Engineer: The target is the core-binding domain of tyrosine recombinase XerC from Azotobacter vinelandii: MQADLDAFLDHLRNERQVSQHTLDGYRRDLAKVHAHCEREGLDAWSALDAGRLRRLIARLHLQGHSSRSLARLLSALRGFYRYLL

The starting antibody Fv, numbered sequentially along each chain, is: VH: QVQLVESGGGVVRPGRSLRLSCAASGFTLRDHDMNWVRQAPGKGLEWVAYIINFEGDAYYRDSVKGRFTISRDDSKNTLYLQMNSLRTEDTAVYYCARDDPFEISDDYEAEAIDVWGLGTTVTVSS VL: DIVMTQSPLSLSVTPGEPASISCRSSQSLLKANGINYLDWYLQKPGHSPQLLIYLASYRFSGVPDRFSGSGSGTEYTLKISRVEAEDVGVYYCMQNEETSLTFGQGTKLEIK

Modelled complex:
């Protein structure tokens, strides 16, 4: 799972020429998703379904993430899955 | 010099359409969440819509959902607001506004609107 | 939507005297991370708004230290320790927690 994240971030930097500030935001957001996948015992990105994602978002909101920050996290995650396909 | 300049405002009758443009200079528009905020004559500020950086997911105030569309053209570094089915209550100065993230900690960040455009006036009247 | 209520809606201040503006939210803007998702803006006459304070208490770059923000939960205050002529305008609070952003109705500050 981590290798896919690293490849995506390299893709953003090298092929889409994303600013370092935006890369850092994507890294932080996707790291939160990966950490929750590890806590749930998921070993592949394909195992993160809509129900699990909905529970993750609710958990992060309860931890103090704003709805705005979570909207950005979801946007980053959509970009990541598009890259994997 | 960071700058936002709106255009495309005018006077139209109810039910008509307008498209607003916001030309950005001094920064890459797709790297930022971008907003439209409006101000009716003699009234306060009212958020209209924003678009998430890069992937372009959009959010709207309830009163404009289905009528307004926020979008951007990254090749022109320009933000748009397509306004359909205009109503008299849509009469306002429309501002384009840039969000920046502020890192609070390794795990948290927040957004704040740090740059505002000059505004363009939309008047919807019979 | 989170409703933001400012008071007073207008105030008139002698130059050099302090000013205080209150903002109340219909829901708590304080999250479990200890952050209050509230920003303050100033719109000077004939100008676009400008950011003053973000996250309840942080001054934006270039904002004079006579401006300070405080409060938590549902109640917030913007203070100006000594009002100057260039502080004239309308002050807005804004909640920045939800995807649907909302402003207070504004507080007009004038010089006596």
């Amino acid at each position: 799972m981590q290798a896919d994240l690293d490849a995506f971030l390299d893709h953003l930097r090298n092929e889409r020429q994303v600013s370092q500030h935006t890369l850092d935001g994507y890294r932080r957001d996707l790291a939160k998703v990966h950490a929750h996948c590890e806590r749930e015992g998921l070993d592949a990105w394909s195992a993160l379904d809509a129900g699990r994602l909905r529970r993750l978002i609710a958990r992060l909101h309860l931890q103090g993430h704003s709805s705005r920050s979570l909207a950005r996290l979801l946007s980053a995650l959509r970009g990541f899955y598009r890259y994997l396909l | 010099q960071v700058q936002l300049v709106e255009s495309g405002g005018g006077v139209v009758r109810p039910g008509r359409s307008l498209r607003l443009s916001c030309a950005a200079s001094g920064f890459t528009l797709r790297d930022h969440d971008m907003n439209w905020v409006r101000q009716a004559p003699g009234k306060g500020l009212e958020w209209v819509a924003y678009i998430i950086n890069f992937e372009g997911d959009a959010y709207y105030r309830d009163s404009v959902k289905g009528r307004f569309t926020i979008s951007r053209d990254d090749s022109k570094n320009t933000l748009y607001l397509q306004m359909n089915s205009l109503r008299t209550e849509d009469t306002a100065v429309y501002y384009c506004a840039r969000d920046d993230p502020f890192e609070i900690s390794d795990d948290y960040e927040a957004e704040a609107i740090d740059v505002w455009g000059l505004g363009t006036t939309v008047t919807v009247s019979s | 939507d989170i409703v933001m209520t400012q008071s007073p809606l207008s105030l008139s201040v002698t130059p050099g005297e302090p000013a205080s503006i209150s903002c109340r939210s219909s829901q708590s803007l304080l999250k479990a991370n200890g952050i209050n998702y509230l920003d303050w803006y100033l719109q000077k006459p004939g100008h676009s708004p400008q950011l003053l304070i973000y996250l309840a208490s942080y001054r934006f770059s270039g904002v004079p230290d006579r401006f300070s923000g405080s409060g938590s939960g549902t109640e917030y205050t913007l203070k100006i320790s000594r009002v100057e002529a260039e502080d004239v305008g309308v002050y807005y609070c804004m909640q920045n927690e939800e995807t649907s952003l909302t402003f207070g109705q504004g507080t007009k500050l004038e010089i006596k």

Analyst: All structures and binding effects discussed here are computed predictions, not measurements.

Engineer: I mark antibody residues HC (heavy chain) or LC (light chain), leaving target residues unmarked. Round one makes LC p.Asn33Leu and LC p.Glu97Gln. The asparagine hydrogen-bonds to the Gly64 backbone, while the glutamate bonds to His61, Ser67 and Arg68 and rests against Ser66. What happens?

Analyst: Predicted binding is reduced, so the starting design remains the reference. The leucine only grazes Gln63, and the glutamine keeps just a backbone bond to Ser67. Lost hydrogen bonds are a likely cause, though neither substitution is tested alone.

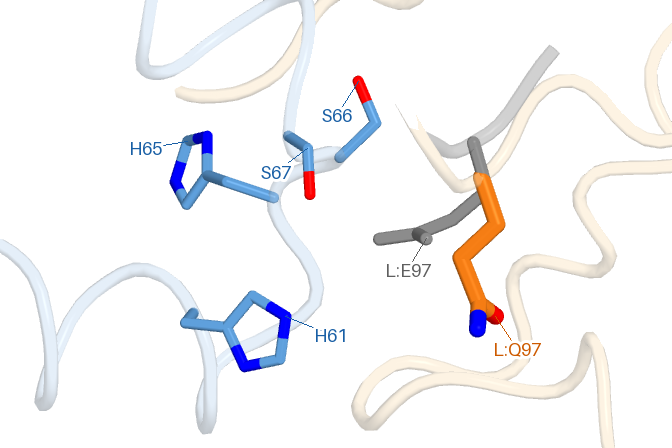
LC p.Glu97Gln beside His61, Ser66 and Ser67, with the old side chain gray, the new one orange and target residues blue. Dashes in these pictures mark polar contacts in a single prediction; the discussion ignores those that don't recur across predictions.

Engineer: Round two pairs HC p.Phe54Val with LC p.Glu97Leu. The phenylalanine, in CDR-H2, lies against Arg16, Val18 and Thr22, and the glutamate has the contacts just described.

Analyst: Predicted binding is improved, and this becomes the reference. The valine meets Val18 and Tyr26, while the leucine retains the Ser66 packing and Ser67 backbone bond. A compact hydrophobic side chain may fit well beside Tyr26, but either substitution could be responsible.

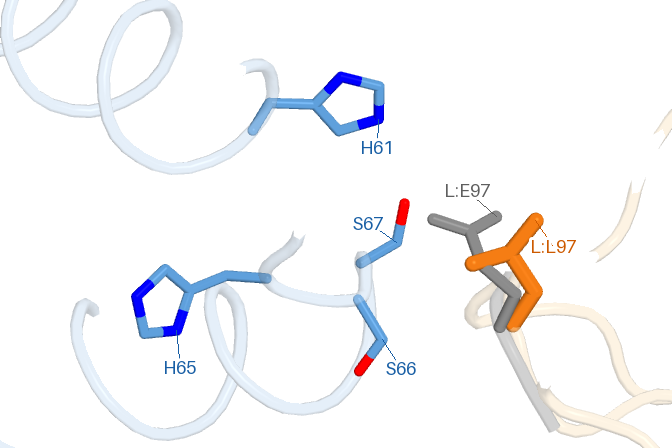
LC p.Glu97Leu with His61, His65, Ser66 and Ser67.

Engineer: Round three makes HC p.Pro101Arg in CDR-H3 and LC p.Thr99Ile in CDR-L3. The proline touches His21, and the threonine touches Ser67.

Analyst: This is a predicted gain, and both carry forward. The isoleucine covers Ser67 and Arg68, with a backbone hydrogen bond to the latter. The new arginine lies against Arg72, close to its positive charge and that of Arg28. The added packing plausibly outweighs that repulsion.

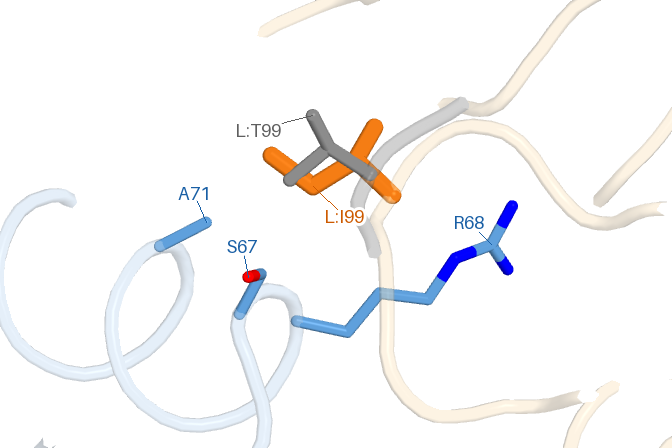
LC p.Thr99Ile with Ser67, Arg68 and Ala71.

Engineer: Round four tries HC p.Val54Gly and HC p.Glu55Met. The valine contacts Val18 and Tyr26. The glutamate forms salt bridges with Arg16 and Arg82 and a hydrogen bond with Tyr26.

Analyst: Predicted binding is weaker, so neither is kept. Glycine hardly reaches Tyr26, and methionine touches only Gly79. Removing hydrophobic packing and a negative charge between two arginines probably explains it.

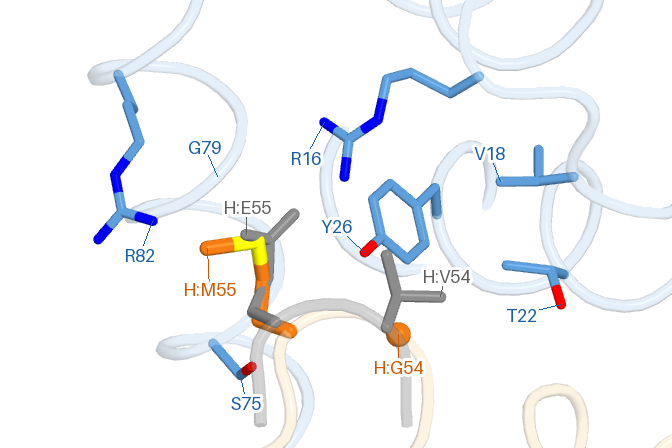
HC p.Val54Gly and HC p.Glu55Met with Arg16, Val18, Tyr26, Gly79 and Arg82.

Engineer: Round five replaces the same valine through HC p.Val54Arg and adds HC p.Asp107Phe, where the aspartate only brushes Lys32 and His65.

Analyst: Predicted binding is essentially unchanged, and the reference stays. The arginine forms a salt bridge with Asp29, and the phenylalanine nestles against Lys32, Leu60, Gln63 and His65. Meanwhile HC Asp31 loses Ser19, so losses elsewhere may offset the new contacts.

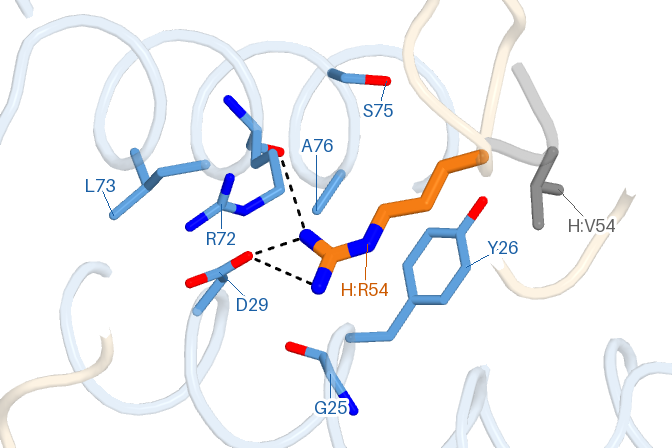
HC p.Val54Arg with Gly25, Tyr26, Asp29 and Arg72.

Engineer: Round six combines HC p.Asp107Phe with HC p.Arg30Gly. That CDR-H1 arginine bonds to the Arg16 backbone while sitting near its positive charge.

Analyst: There is no clear predicted gain or loss, and neither is retained. The phenylalanine makes the same contacts as in round five, while glycine just skims Thr22. Relief of repulsion may balance the lost bond. In both pairings, the extra aromatic packing brings no net benefit.

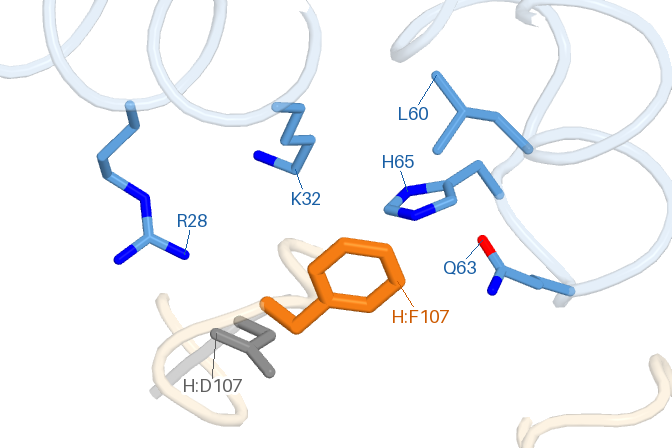
HC p.Asp107Phe with Lys32, Leu60, Gln63 and His65.

Engineer: Round seven takes HC p.Arg30Gly with HC p.Glu55Leu, replacing the glutamate that bridges Arg16 and Arg82. How does that fare?

Analyst: It gives a predicted loss and is dropped. Glycine has no stable contact, and leucine reaches only Gly79. Since the glycine is tolerated in round six, the missing salt bridges are the likelier cause, consistent with round four.

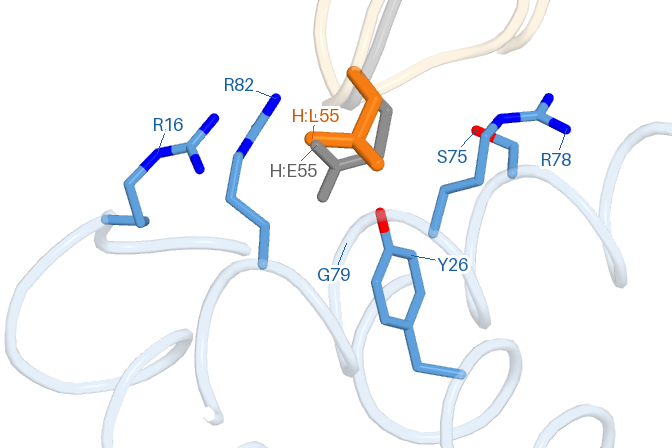
HC p.Glu55Leu with Arg16, Tyr26, Gly79 and Arg82.

Engineer: Round eight makes HC p.Arg30Tyr, again beside Arg16, and HC p.Asp57Glu. The CDR-H2 aspartate hydrogen-bonds to Ser75 and pairs with Arg78.

Analyst: Predicted binding is stronger, making this the reference. The tyrosine bonds to Arg16 and leans on Val18. The glutamate preserves both polar interactions and adds packing against Ser75 and Arg78. Its extra methylene may help, as may removing a positive charge near Arg16.

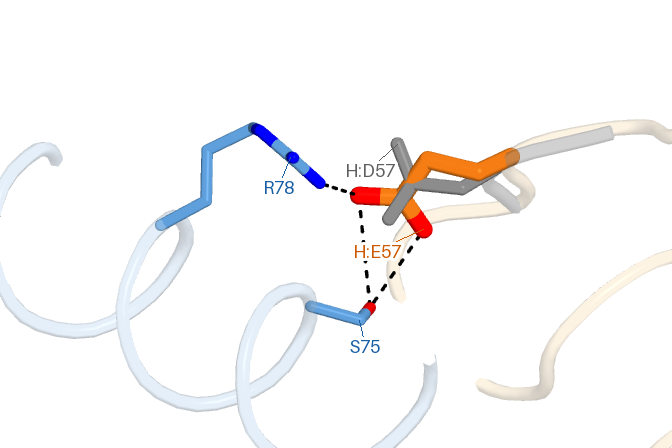
HC p.Asp57Glu with Ser75 and Arg78.

Engineer: Round nine restores two starting residues with HC p.Glu57Asp and LC p.Leu97Glu. The outgoing glutamate engages Ser75 and Arg78, and the leucine engages Ser66 and Ser67.

Analyst: Predicted binding is about the same, so the reference holds. The aspartate keeps its polar bonds but loses packing, while LC Glu97 regains a hydrogen bond to His61. These effects may cancel, or both may be small.

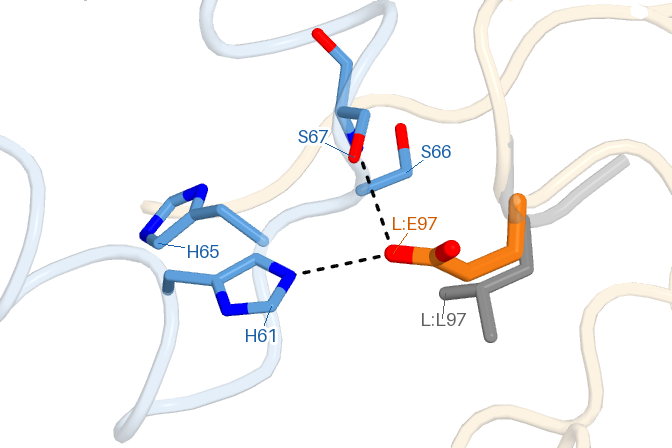
LC p.Leu97Glu with His61, His65, Ser66 and Ser67.

Engineer: Round ten makes HC p.Arg101Glu and HC p.Glu111Asp. Both old residues lie against Arg72, with the arginine now salt-bridged to Asp29 and the glutamate to Arg72 itself.

Analyst: The pair leaves predicted binding effectively unchanged and is not adopted. HC Glu101 bridges Arg28 and Arg72, and HC Asp111 keeps the Arg72 salt bridge. Better charge matching there may be offset by losing the Asp29 pairing and the packing against Arg72.

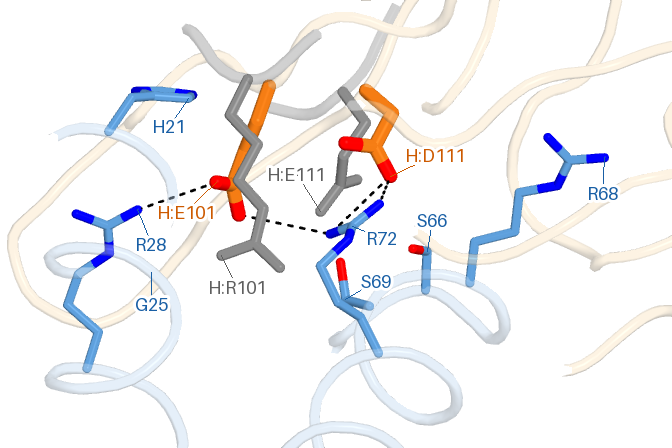
HC p.Arg101Glu and HC p.Glu111Asp with Arg28, Arg68 and Arg72.

Engineer: Round eleven tries HC p.Asp33Tyr and HC p.Glu57Gln. These acids form salt bridges with Arg72 and Arg78, respectively.

Analyst: The predicted loss is large, and both are discarded. The tyrosine lies against Arg68 and Arg72, and the glutamine still contacts Ser75 and Arg78, but both salt bridges vanish. Neutral contacts apparently cannot replace them, though each position's share is unknown.

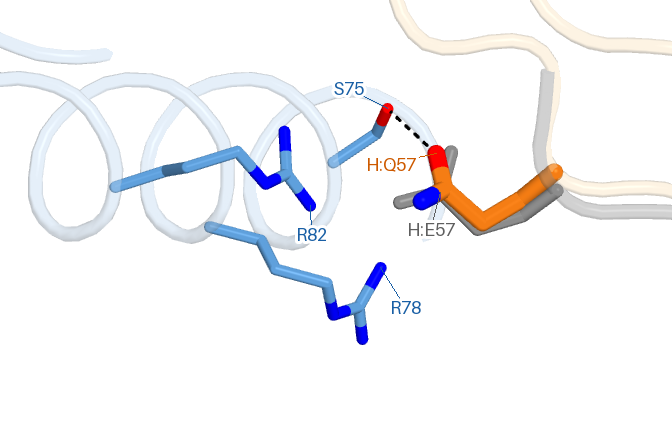
HC p.Glu57Gln with Ser75, Arg78 and Arg82.

Engineer: Round twelve makes HC p.Glu111Leu and LC p.Asn96Lys. The glutamate pairs with Arg72, while the asparagine only grazes Ser66 and Arg68.

Analyst: Predicted binding is reduced, and the reference stands. Leucine keeps the Arg72 packing without the salt bridge, and lysine scarcely reaches Ser66. Removing an acid and adding a base probably suits this arginine-rich surface poorly.

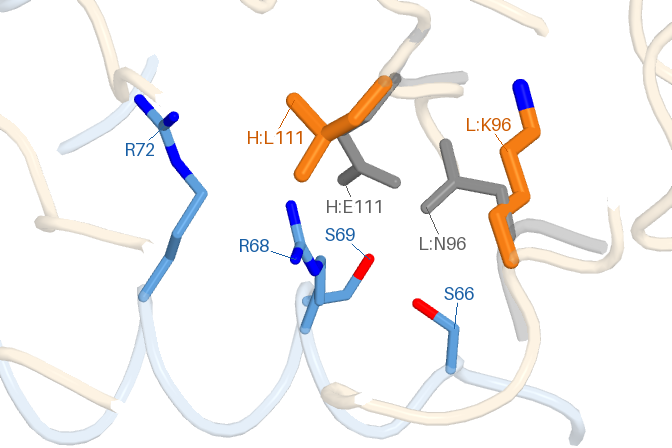
HC p.Glu111Leu and LC p.Asn96Lys with Ser66, Arg68 and Arg72.

Engineer: Round thirteen brings HC p.Val54Leu and HC p.Phe102Tyr. The valine now touches only Tyr26, and the phenylalanine has no persistent target contact.

Analyst: Predicted binding is practically unchanged, so neither carries forward. Leucine reaches Leu12, Arg16, Val18 and Tyr26, while the new tyrosine stays unengaged. HC Glu55 loses its Arg16 salt bridge, which may cancel the broader packing.

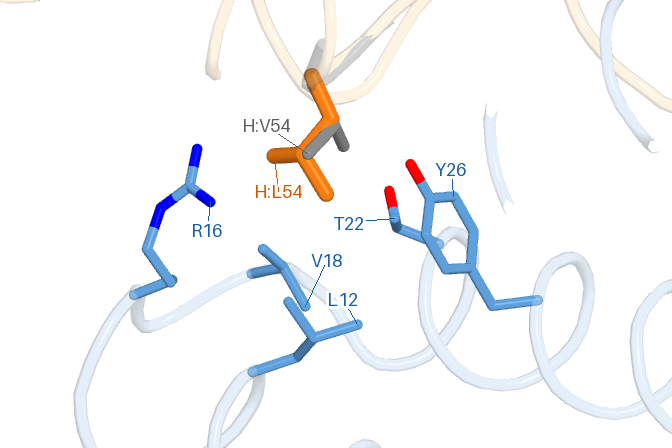
HC p.Val54Leu with Leu12, Arg16, Val18 and Tyr26.

Engineer: Round fourteen makes LC p.Lys31Tyr and LC p.Leu101Asp. The lysine rests on Gly64 and the leucine on Arg68. What follows?

Analyst: Weaker predicted binding, so the reference stays. The tyrosine adds a hydrogen bond to His61, and the aspartate forms a salt bridge with Arg68, so the local contacts do not explain the result. Stripping water from the new acid may be costly, and HC Glu103 also loses its Arg28 salt bridge.

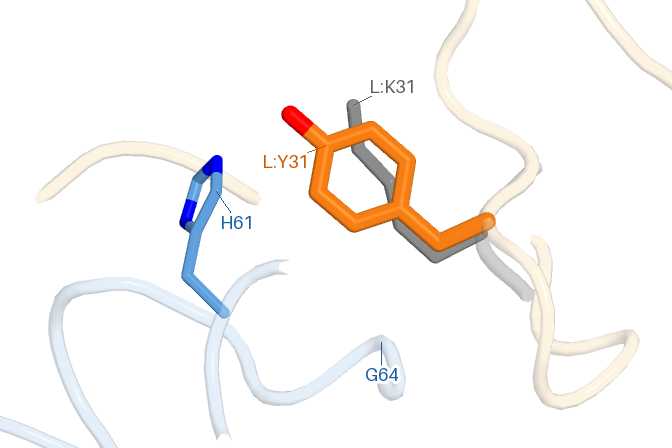
LC p.Lys31Tyr with His61 and Gly64.

Engineer: Round fifteen tries HC p.Tyr30Trp and HC p.Asp31Phe. The tyrosine contacts Arg16 and Val18, and the aspartate hydrogen-bonds to Ser19 and Thr22.

Analyst: Predicted binding is sharply reduced, and neither is kept. Tryptophan lies against Arg16, and phenylalanine spreads over Gln17, Val18, Ser19 and Thr22. The side-chain hydrogen bonds disappear, suggesting that this patch favors polar partners over added bulk.

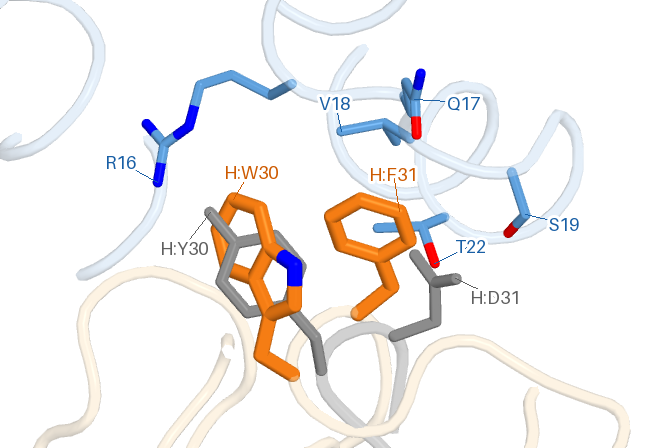
HC p.Tyr30Trp and HC p.Asp31Phe with Arg16, Val18, Ser19 and Thr22.

Engineer: Round sixteen pairs HC p.Glu57Asp with LC p.Ile99Val. The glutamate engages Ser75 and Arg78, and the isoleucine covers Ser67 and Arg68.

Analyst: The result is a predicted loss, leaving the reference in place. Valine keeps the same partners, while aspartate retains its polar bonds but loses packing. The HC Glu103 salt bridge to Arg28 also goes. Shortening both side chains may loosen the fit, although the aspartate is tolerated in round nine.

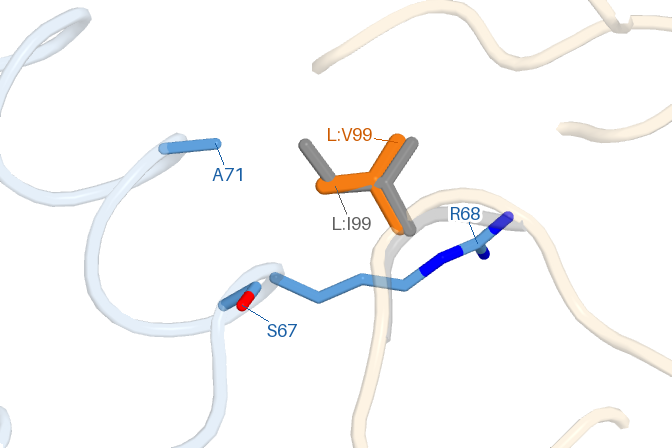
LC p.Ile99Val with Ser67, Arg68 and Ala71.

Engineer: Which design is best overall?

Analyst: The round eight design, with much stronger predicted binding than the start and a confidently modelled interface. It carries HC p.Arg30Tyr, HC p.Phe54Val, HC p.Asp57Glu, HC p.Pro101Arg, LC p.Glu97Leu and LC p.Thr99Ile.

Its sequence is: VH: QVQLVESGGGVVRPGRSLRLSCAASGFTLYDHDMNWVRQAPGKGLEWVAYIINVEGEAYYRDSVKGRFTISRDDSKNTLYLQMNSLRTEDTAVYYCARDDRFEISDDYEAEAIDVWGLGTTVTVSS VL: DIVMTQSPLSLSVTPGEPASISCRSSQSLLKANGINYLDWYLQKPGHSPQLLIYLASYRFSGVPDRFSGSGSGTEYTLKISRVEAEDVGVYYCMQNLEISLTFGQGTKLEIK

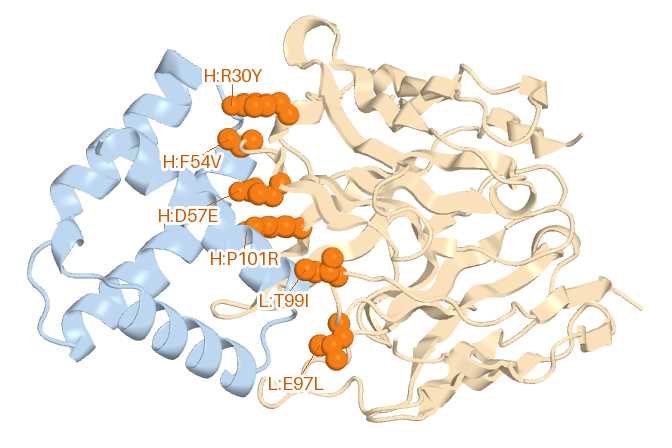
The final complex, with the target pale blue, the binder pale orange and side chains that differ from the start as orange spheres.

Engineer: What does this target want from a binder?

Analyst: The predictions favor acids facing its arginines: HC Glu55 for Arg16 and Arg82, HC Glu57 for Arg78, and HC Asp33 and an acid at HC 111 for Arg72. The unvaried HC Asp99 pairs with Arg68, as HC Glu103 and HC Glu109 do with Arg28. They also favor hydrogen-bonding side chains at HC 30, HC 31 and LC 33, and aliphatic packing from HC Val54, LC Ile99 and LC Leu101. HC 54 tolerates leucine or arginine, and HC 101 either charge.

Because the substitutions come in pairs, these individual roles are inferences. Still, the predictions argue against neutralizing the salt-bridging acids, replacing polar contacts with hydrophobic bulk, or assuming that an extra contact, even a salt bridge, must help.